Substitutions in a minibinder against a HIRAN domain-containing protein

The target was a HIRAN domain-containing protein from unclassified Candidatus Arthromitus.

Target sequence: MHDIYTAIIQTGFNKSKRILNLGEEVILLKEPENNYDSEAISCVVPSVGKIGYVINNFRTLPIGCFSAGRIYDMFKVGIFAETKFIVNNISILKLNLESRNILNDIYKSSFSNLF

Starting binder sequence: MSFSFLFGPLETQKKLAKKLLKKLEKLAKRKKSKIKPSDIKQLKKDLKKAKSSQEAFDVIFRIMKLMLKDQ

Folding the sequences together gives this model.
Amino acid sequence: MHDIYTAIIQTGFNKSKRILNLGEEVILLKEPENNYDSEAISCVVPSVGKIGYVINNFRTLPIGCFSAGRIYDMFKVGIFAETKFIVNNISILKLNLESRNILNDIYKSSFSNLF
Amino acid sequence: MSFSFLFGPLETQKKLAKKLLKKLEKLAKRKKSKIKPSDIKQLKKDLKKAKSSQEAFDVIFRIMKLMLKDQ
């Protein structure tokens, strides 16, 4: 199995306050309610909240990384990823493919009696 | 489907975390489980102390990571 890398761009980036460290795990969550990009995938750090989005623009996408559109169908709700490289407001993440169903499974088991 | 429930009010997140902790405890009873009783004790302690949605979500995230590693 080949490793899959993607990249996020942090919104509201501040050089004086680093949010991510190498090896840190984050949550990539589909944002289907996003009116600006139907393939939007937000990046969430639990102790902080939403910090940015997976890049879906070929002009800013780092070489060797999958865009939001290319990873969108690899998971249902969300997926964990590990921070591998950080340059300013862009971070390269390795997808944890074993986690591709965990959020959906939790949602189904927690809300199975809705309707 | 919206997953905004992961960012909801503190009380809602504590209810979700309690449900997930019960599932984690069931997983911990399995013969080959790698989940230690100390992990569960610390998660319960941290959840009780959580004063913000972010703190509660951090507990939820840690539970999910333990569930993944125990697979």

All structures, and the effect of every sequence change, were inferred from computer predictions rather than measured.

The first candidate changed Phe57 to Trp in the binder's third helix, which left an equally good binder by prediction. Like the phenyl ring, the larger indole rested against target Ile27 and Pro46, so its extra bulk found no new partner. Elsewhere, binder Leu16 met target Ile106, while binder Lys23 lost its hydrogen bond to target Ser109. The starting design remained the parent.

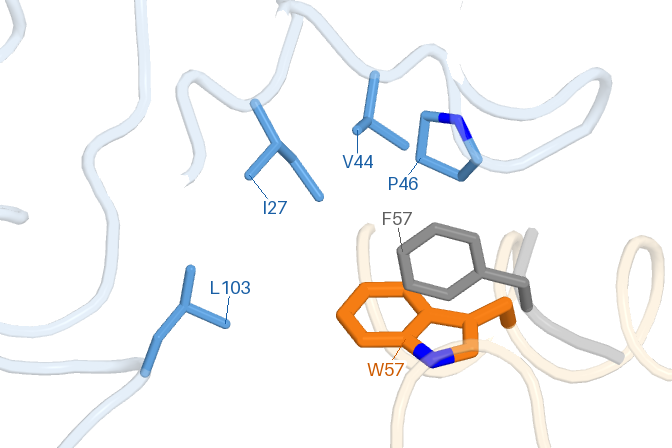
Phe57 to Trp near target Ile27, Val44, Pro46 and Leu103, with the old side chain gray, the new one orange and target residues blue. In every panel, a dashed line is a polar contact in that particular model; the text follows the consensus of the predictions, so the two can differ.

Summary for Gln54 to Glu with Phe57 to Leu: a predicted setback. In the parent, these third-helix residues lay against target Ser47 and against Ile27 and Pro46, respectively. The candidate added a negative charge and removed a ring, but it could not be placed reliably on the target, so neither change could be singled out.

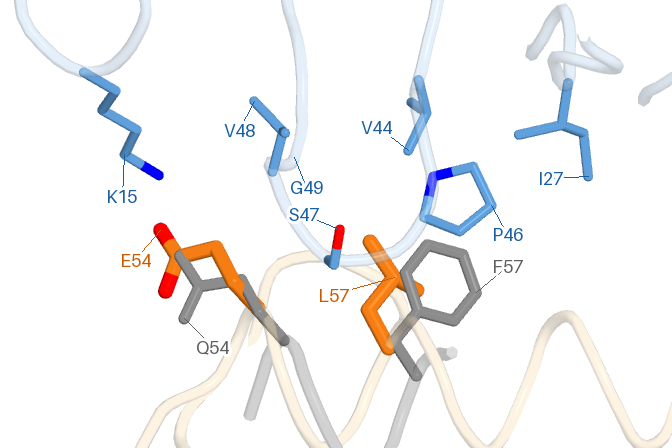
Gln54 to Glu and Phe57 to Leu near target Ile27, Pro46 and Ser47.

If tested, a candidate combining Phe5 to Met, Gln54 to Thr, Phe61 to Val and Leu68 to Asn was expected to come out behind the parent. Its binding mode was uncertain. Phe5 had lain against target Tyr107 and Phe111, Phe61 across Glu25, Ile27, Pro46 and Phe80, and Leu68 against Phe80, Ser99 and Ile102. Smaller or more polar replacements probably covered these largely nonpolar surfaces less well.

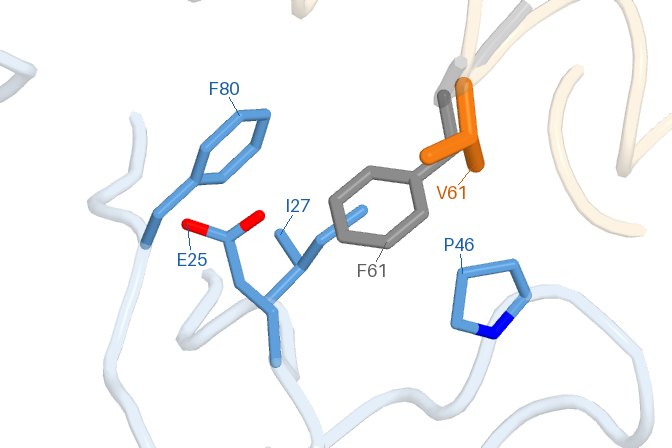
Phe61 to Val near target Glu25, Ile27, Pro46 and Phe80.

Modeling suggested that, upon changing Gln54 to Met, the binder retained its affinity for the target. Methionine kept the contact with target Ser47 and reached Val48, but a greasier side chain beside this loop brought no clear benefit, and the parent was kept.

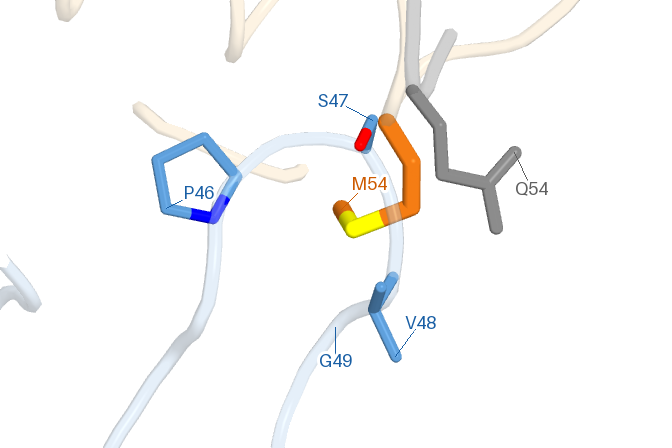
Gln54 to Met beside target Pro46, Ser47, Val48 and Gly49.

Phe5 to Ile, Leu20 to Phe, Asp39 to Glu and Phe57 to Leu together left a binder predicted to be weaker, with no dependable docked arrangement. Asp39, in the second helix, had no regular target partner. The other substitutions altered side chains that met target Tyr107 and Phe111 (Phe5), Ile106 (Leu20, in the first helix), and Ile27 and Pro46 (Phe57). All stayed hydrophobic, so shape may have mattered.

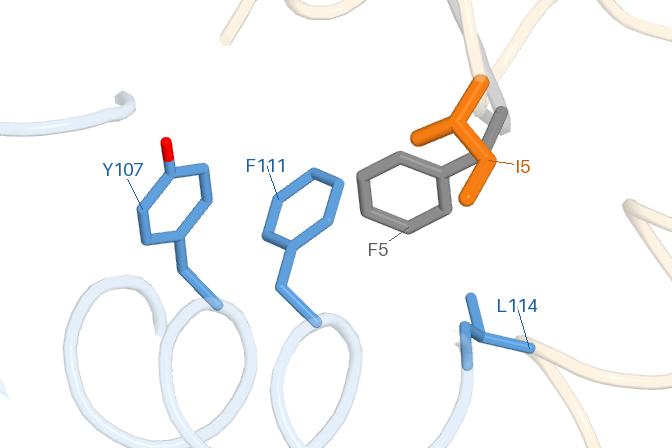
Phe5 to Ile near target Tyr107, Phe111 and Leu114.

Summary for Phe3 to Tyr with Asp58 to Glu: a large predicted improvement. In the binder's N-terminal loop, Phe3 had met only target Val77, whereas tyrosine nestled among Leu29, Lys30, Pro32, Val77 and Tyr107. A ring with a polar tip plausibly suited this mix of nonpolar and polar groups. In the third helix, the longer Glu58 leaned on target Pro46, which Asp58 had only grazed. The individual contributions were not separated, and both substitutions passed into the new parent.

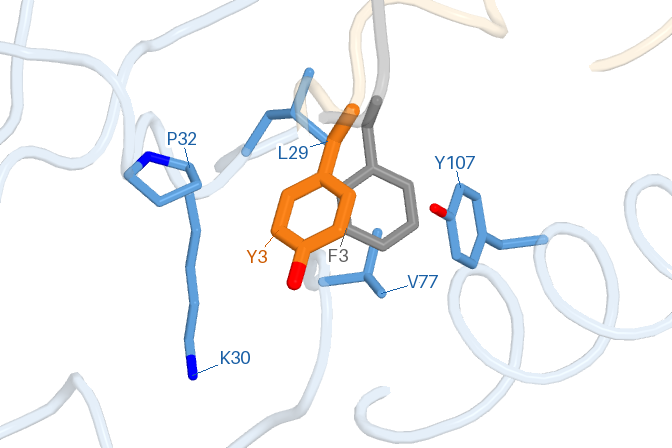
Phe3 to Tyr among target Leu29, Lys30, Pro32, Val77 and Tyr107.

A candidate with Leu6 to Ala and Leu20 to Glu was expected to fall behind the parent if tested. Leu6 had only brushed target Leu29, and alanine sat against Tyr107 instead. Glu20 nearly lost the contact that leucine had made with target Ile106. A carboxylate is a poor partner for isoleucine, which may have contributed.

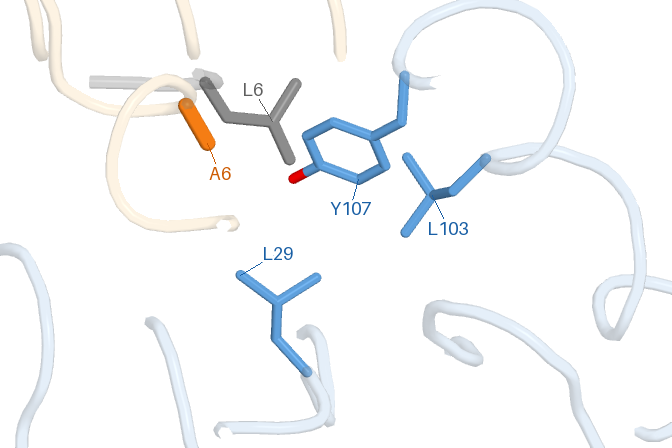
Leu6 to Ala near target Leu29, Leu103 and Tyr107.

Modeling suggested that, with Tyr3 to Phe, Leu20 to Gln, Lys23 to Gln and Leu68 to Ala, the binder lost much of its affinity. No reliable complex emerged. Lys23 had hardly reached target Ser109, so the likelier causes were the missing Tyr3 hydroxyl and the loss of the leucines that covered target Ile106 and the patch around Phe80 and Ile102.

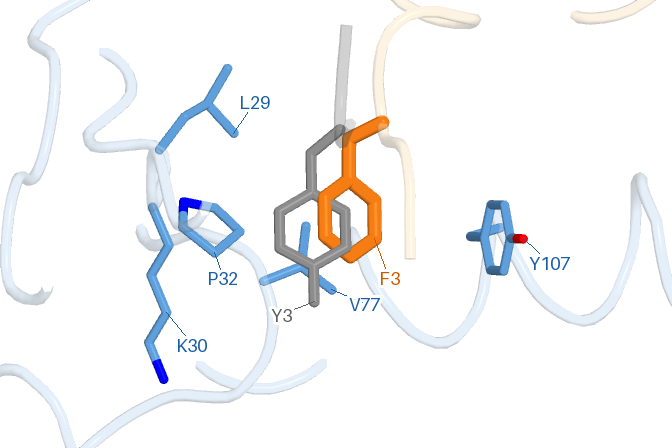
Tyr3 to Phe among target Leu29, Lys30, Pro32, Val77 and Tyr107.

Leu20 to Met, Phe57 to Leu, Glu58 to Leu and Leu68 to Gln left a much weaker binder by prediction, and its position on the target was unresolved. Both Phe57 and Glu58 had bordered target Pro46, and Leu20 had met Ile106. Putting an amide at position 68, opposite nonpolar target Phe80 and Ile102, was one plausible cost.

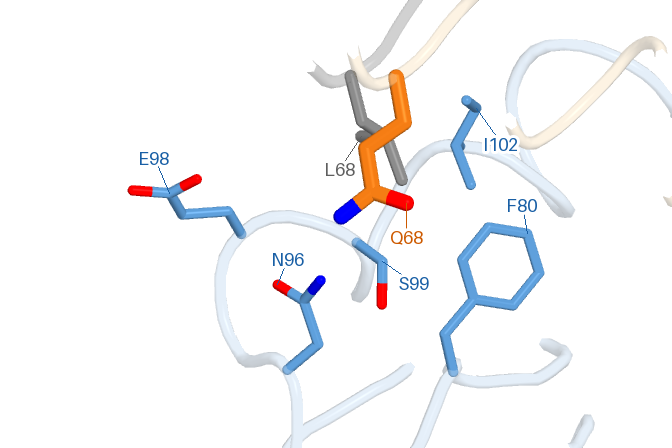
Leu68 to Gln near target Phe80, Ser99 and Ile102.

Summary for Tyr3 to Phe, Leu6 to Ile, Leu20 to Lys and Leu68 to Tyr: a large predicted setback. The binder shifted. Phe3 left the tyrosine's site for target Pro46, Val48 and Gly49, Ile6 made only glancing contacts, and Phe5 lost target Tyr107. Lys20 traded target Ile106 for a salt bridge with Asp105, while Tyr68 gave up Ile102 and hydrogen-bonded to Glu25 and Asn96. The new polar bonds apparently did not make up for the lost packing.

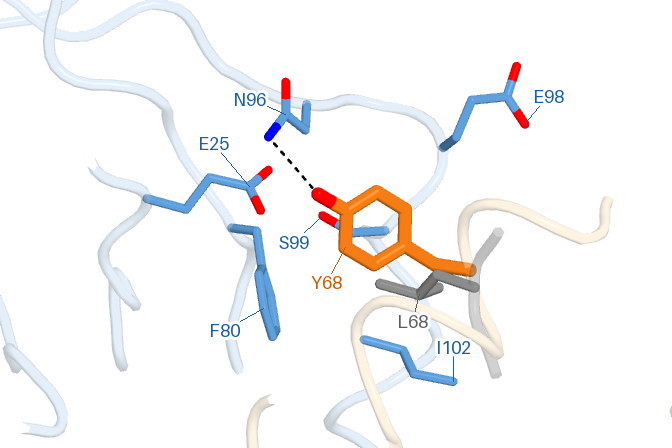
Leu68 to Tyr near target Glu25, Phe80, Asn96, Ser99 and Ile102.

If tested, Tyr3 to Lys, Leu6 to Tyr, Phe7 to Leu and Gln54 to Met together were expected to finish far behind the parent. The binder again moved, with Lys3 merely skimming target Glu33. Tyr6 and Leu7 went to the target's C-terminal end around Leu114, abandoning the contacts of Phe7 with Leu29 and Val44. Met54 stayed by target Ser47 and had been neutral alone, which pointed to the loop substitutions.

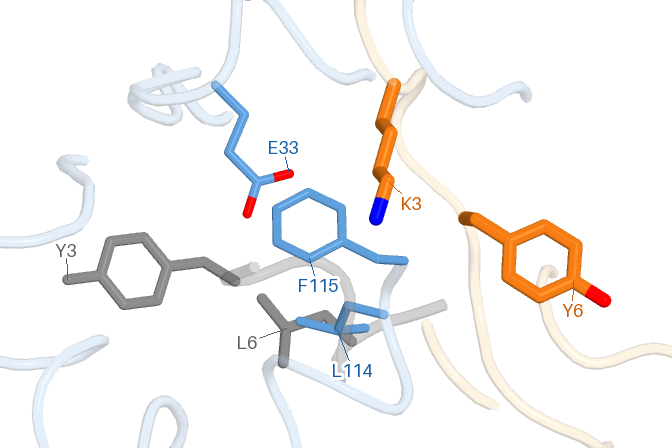
Tyr3 to Lys and Leu6 to Tyr near target Glu33, Leu114 and Phe115, with the old binder laid onto the new pose.

Modeling suggested that affinity dropped sharply upon changing Met1 to Ile, Tyr3 to Trp, Met64 to Pro and Lys65 to Phe. The candidate found no convincing placement. Met64 had lain among target Phe80, Ile102, Leu103 and Ile106, and proline could both vacate that space and distort the third helix. Phenylalanine could not reproduce the salt bridge from Lys65 to target Glu25, and the loop substitutions altered both residues 1 and 3 where they had met target Tyr107.

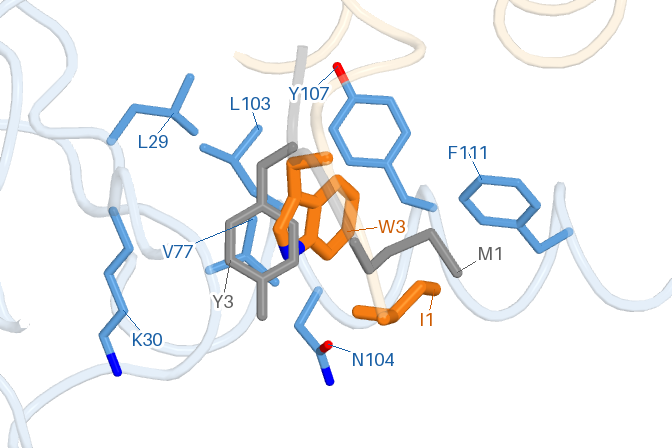
Tyr3 to Trp and Met1 to Ile near target Leu29, Lys30, Val77 and Tyr107.

Lys19 to Glu with Lys65 to Glu left a binder predicted to be much weaker. Position 19, in the first helix, lost its contact with target Asn113. Glu65 forfeited the salt bridge to target Glu25 and nearly lost Phe80. Facing one carboxylate with another was the likely problem, although this charge reversal was not tried alone.

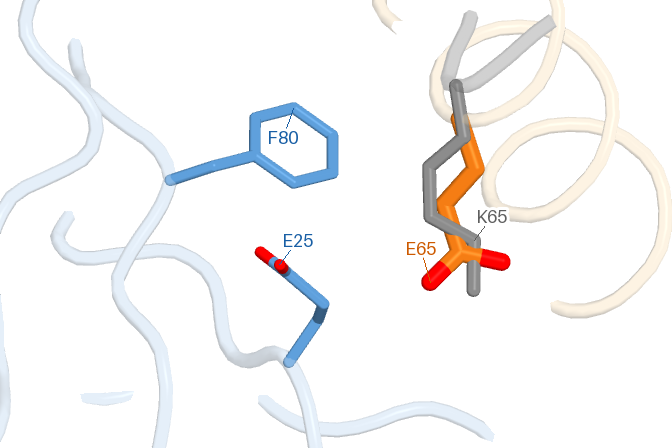
Lys65 to Glu beside target Glu25 and Phe80.

Summary for Phe61 to Trp: a neutral change in the prediction. The indole kept target Glu25, Ile27, Pro46 and Phe80 and extended to Val26 and Val45, while binder Phe57 moved from target Ile27 to Val44. The site seemed to accommodate a larger ring without rewarding it, and the parent kept Phe61.

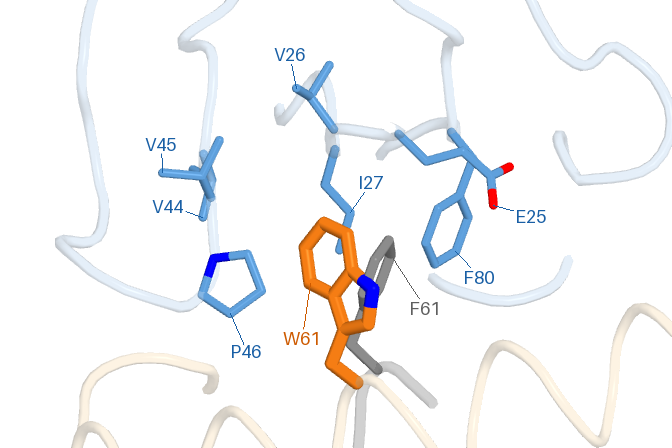
Phe61 to Trp among target Glu25, Val26, Ile27, Val45, Pro46 and Phe80.

A candidate with Met1 to Gln, Ser2 to Arg, Gln54 to Asn and Leu66 to Thr was expected to come out ahead of the parent if tested. Arg2 replaced a hydrogen bond to target Glu33 with a salt bridge and lay along Pro32. The shorter Asn54 added a hydrogen bond to the backbone of target Ser47. Gln1 gave up target Tyr107, and position 66 stayed out of steady contact. The new polar interactions may have helped, but none was isolated, and the next parent carried all four substitutions.

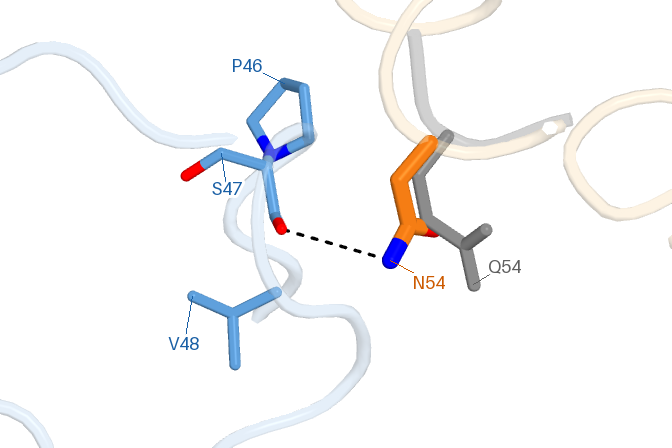
Gln54 to Asn beside target Pro46, Ser47 and Val48.

Modeling suggested that, upon changing Lys19 to His, the binder kept about the same affinity. Lysine had only grazed target Ser110 and Phe115, and histidine settled against Leu114. This peripheral contact seemed to matter little, and the substitution was not carried forward.

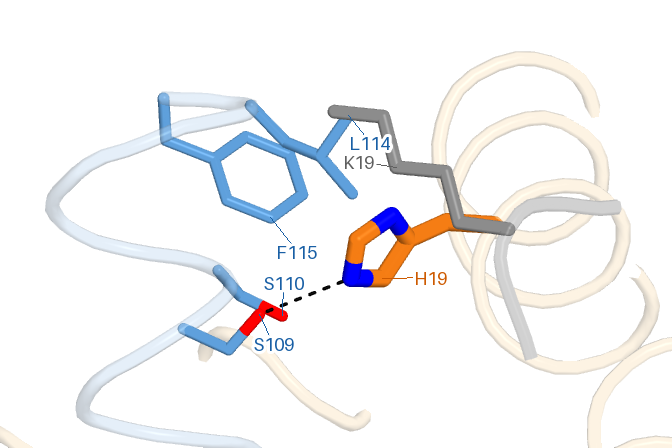
Lys19 to His near target Ser109, Ser110, Leu114 and Phe115.

Tyr3 to Arg, Phe5 to Tyr, Leu20 to Ser and Met64 to Val left a far weaker binder by prediction. As the binder shifted, Arg3 left the tyrosine's site and Tyr5 lost target Ile106 and Tyr107. Ser20 still reached target Ile106, but the shorter Val64 no longer did. A dislodged loop and thinner coverage of the target helix probably shared the cost.

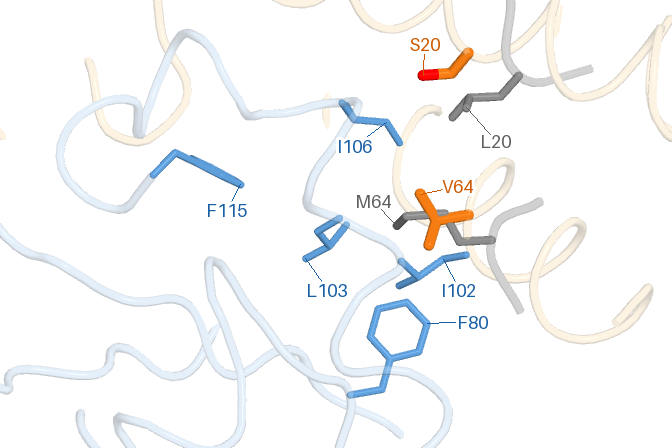
Met64 to Val and Leu20 to Ser near target Phe80, Ile102, Leu103, Ile106 and Phe115.

Summary for Phe57 to Leu: a predicted improvement, which became the parent. Leucine kept target Pro46 but gave up Ile27 and Val44. Binder Phe5 gained target Val77, and Asn54 lost its hydrogen bond to the backbone of target Ser47. These contacts did not readily explain the gain. The earlier setbacks containing Leu57 may have reflected the accompanying substitutions or the different parents.

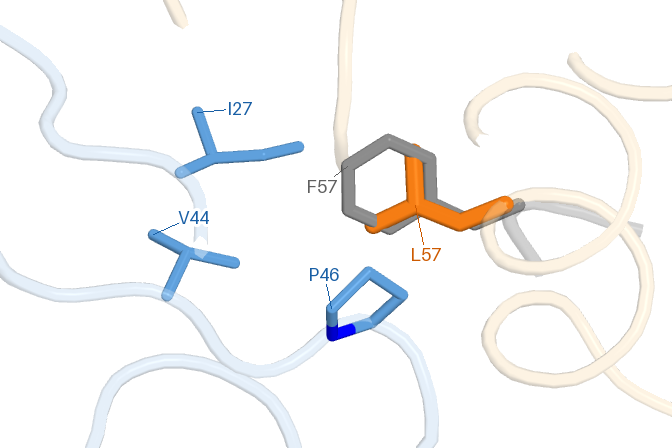
Phe57 to Leu near target Ile27, Val44 and Pro46.

If tested, Arg2 to Ser, Tyr3 to Pro, Leu20 to Thr and Leu57 to Phe together were expected to land far behind the parent. Ser2 lost target Pro32, Pro3 kept only Leu29 of the tyrosine's partners, and binder Leu6 and Phe7 slipped from target Leu103 and Leu29, respectively. Thr20 held target Ile106 and Phe57 regained Ile27, so the loosened loop seemed the main cost, though the move back to Phe57 also undid a predicted gain.

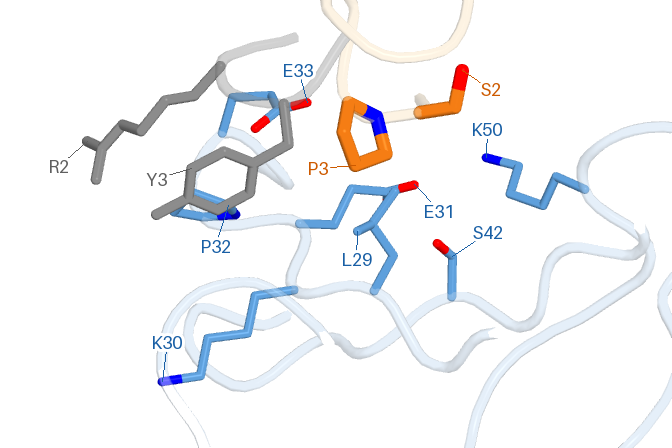
Tyr3 to Pro and Arg2 to Ser near target Leu29, Lys30, Glu31, Pro32 and Glu33.

The best design overall was therefore the candidate made by Phe57 to Leu alone. It differed from the start by Met1 to Gln, Ser2 to Arg, Phe3 to Tyr, Gln54 to Asn, Phe57 to Leu, Asp58 to Glu and Leu66 to Thr. It was predicted to bind far better than the start, with a confidently modeled interface.

Final binder sequence: QRYSFLFGPLETQKKLAKKLLKKLEKLAKRKKSKIKPSDIKQLKKDLKKAKSSNEALEVIFRIMKTMLKDQ

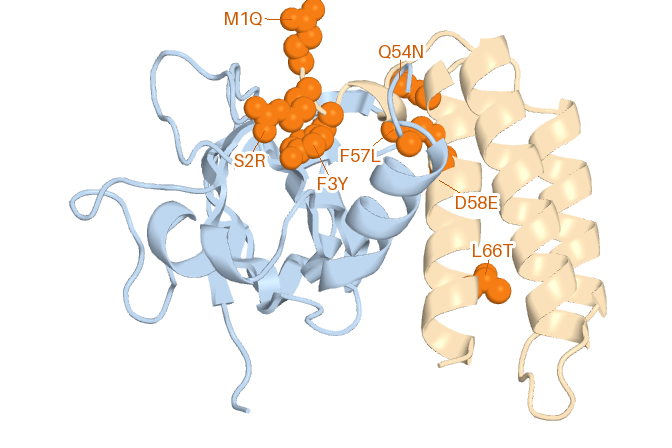
The whole final complex, with the target pale blue, the binder pale orange and side chains that differ from the start as orange spheres.

The predictions favored a binder that gripped this target with its N-terminal loop and third helix. In the loop, they favored tyrosine at position 3, among target Leu29, Lys30, Pro32, Val77 and Tyr107. Every candidate that replaced it fared far worse, though always with other substitutions present. Around it, Arg2 lay on target Pro32, and hydrophobic Phe5, Leu6 and Phe7 covered target Leu29, Val44, Val77, Leu103, Ile106 and Tyr107.

In the third helix, the predictions favored an aromatic ring at 61 over target Ile27, Pro46 and Phe80, and nonpolar Met64, Met67 and Leu68 against the patch formed by Phe80, Ile102, Leu103 and Ile106, helped by Leu20 from the first helix. They also favored a positive charge at 65 opposite target Glu25 and, in the context of the later substitutions, leucine at 57 beside Pro46. Position 54 was more tolerant, with asparagine ending up hydrogen-bonded to the backbone of target Val48.

Larger rings at 57 or 61 brought no predicted benefit. The changes to avoid, judged from combined substitutions, were an acid facing target Glu25, polar or small residues at 20 and 68, proline or a shorter side chain at 64, and any that pulled the N-terminal loop from its site.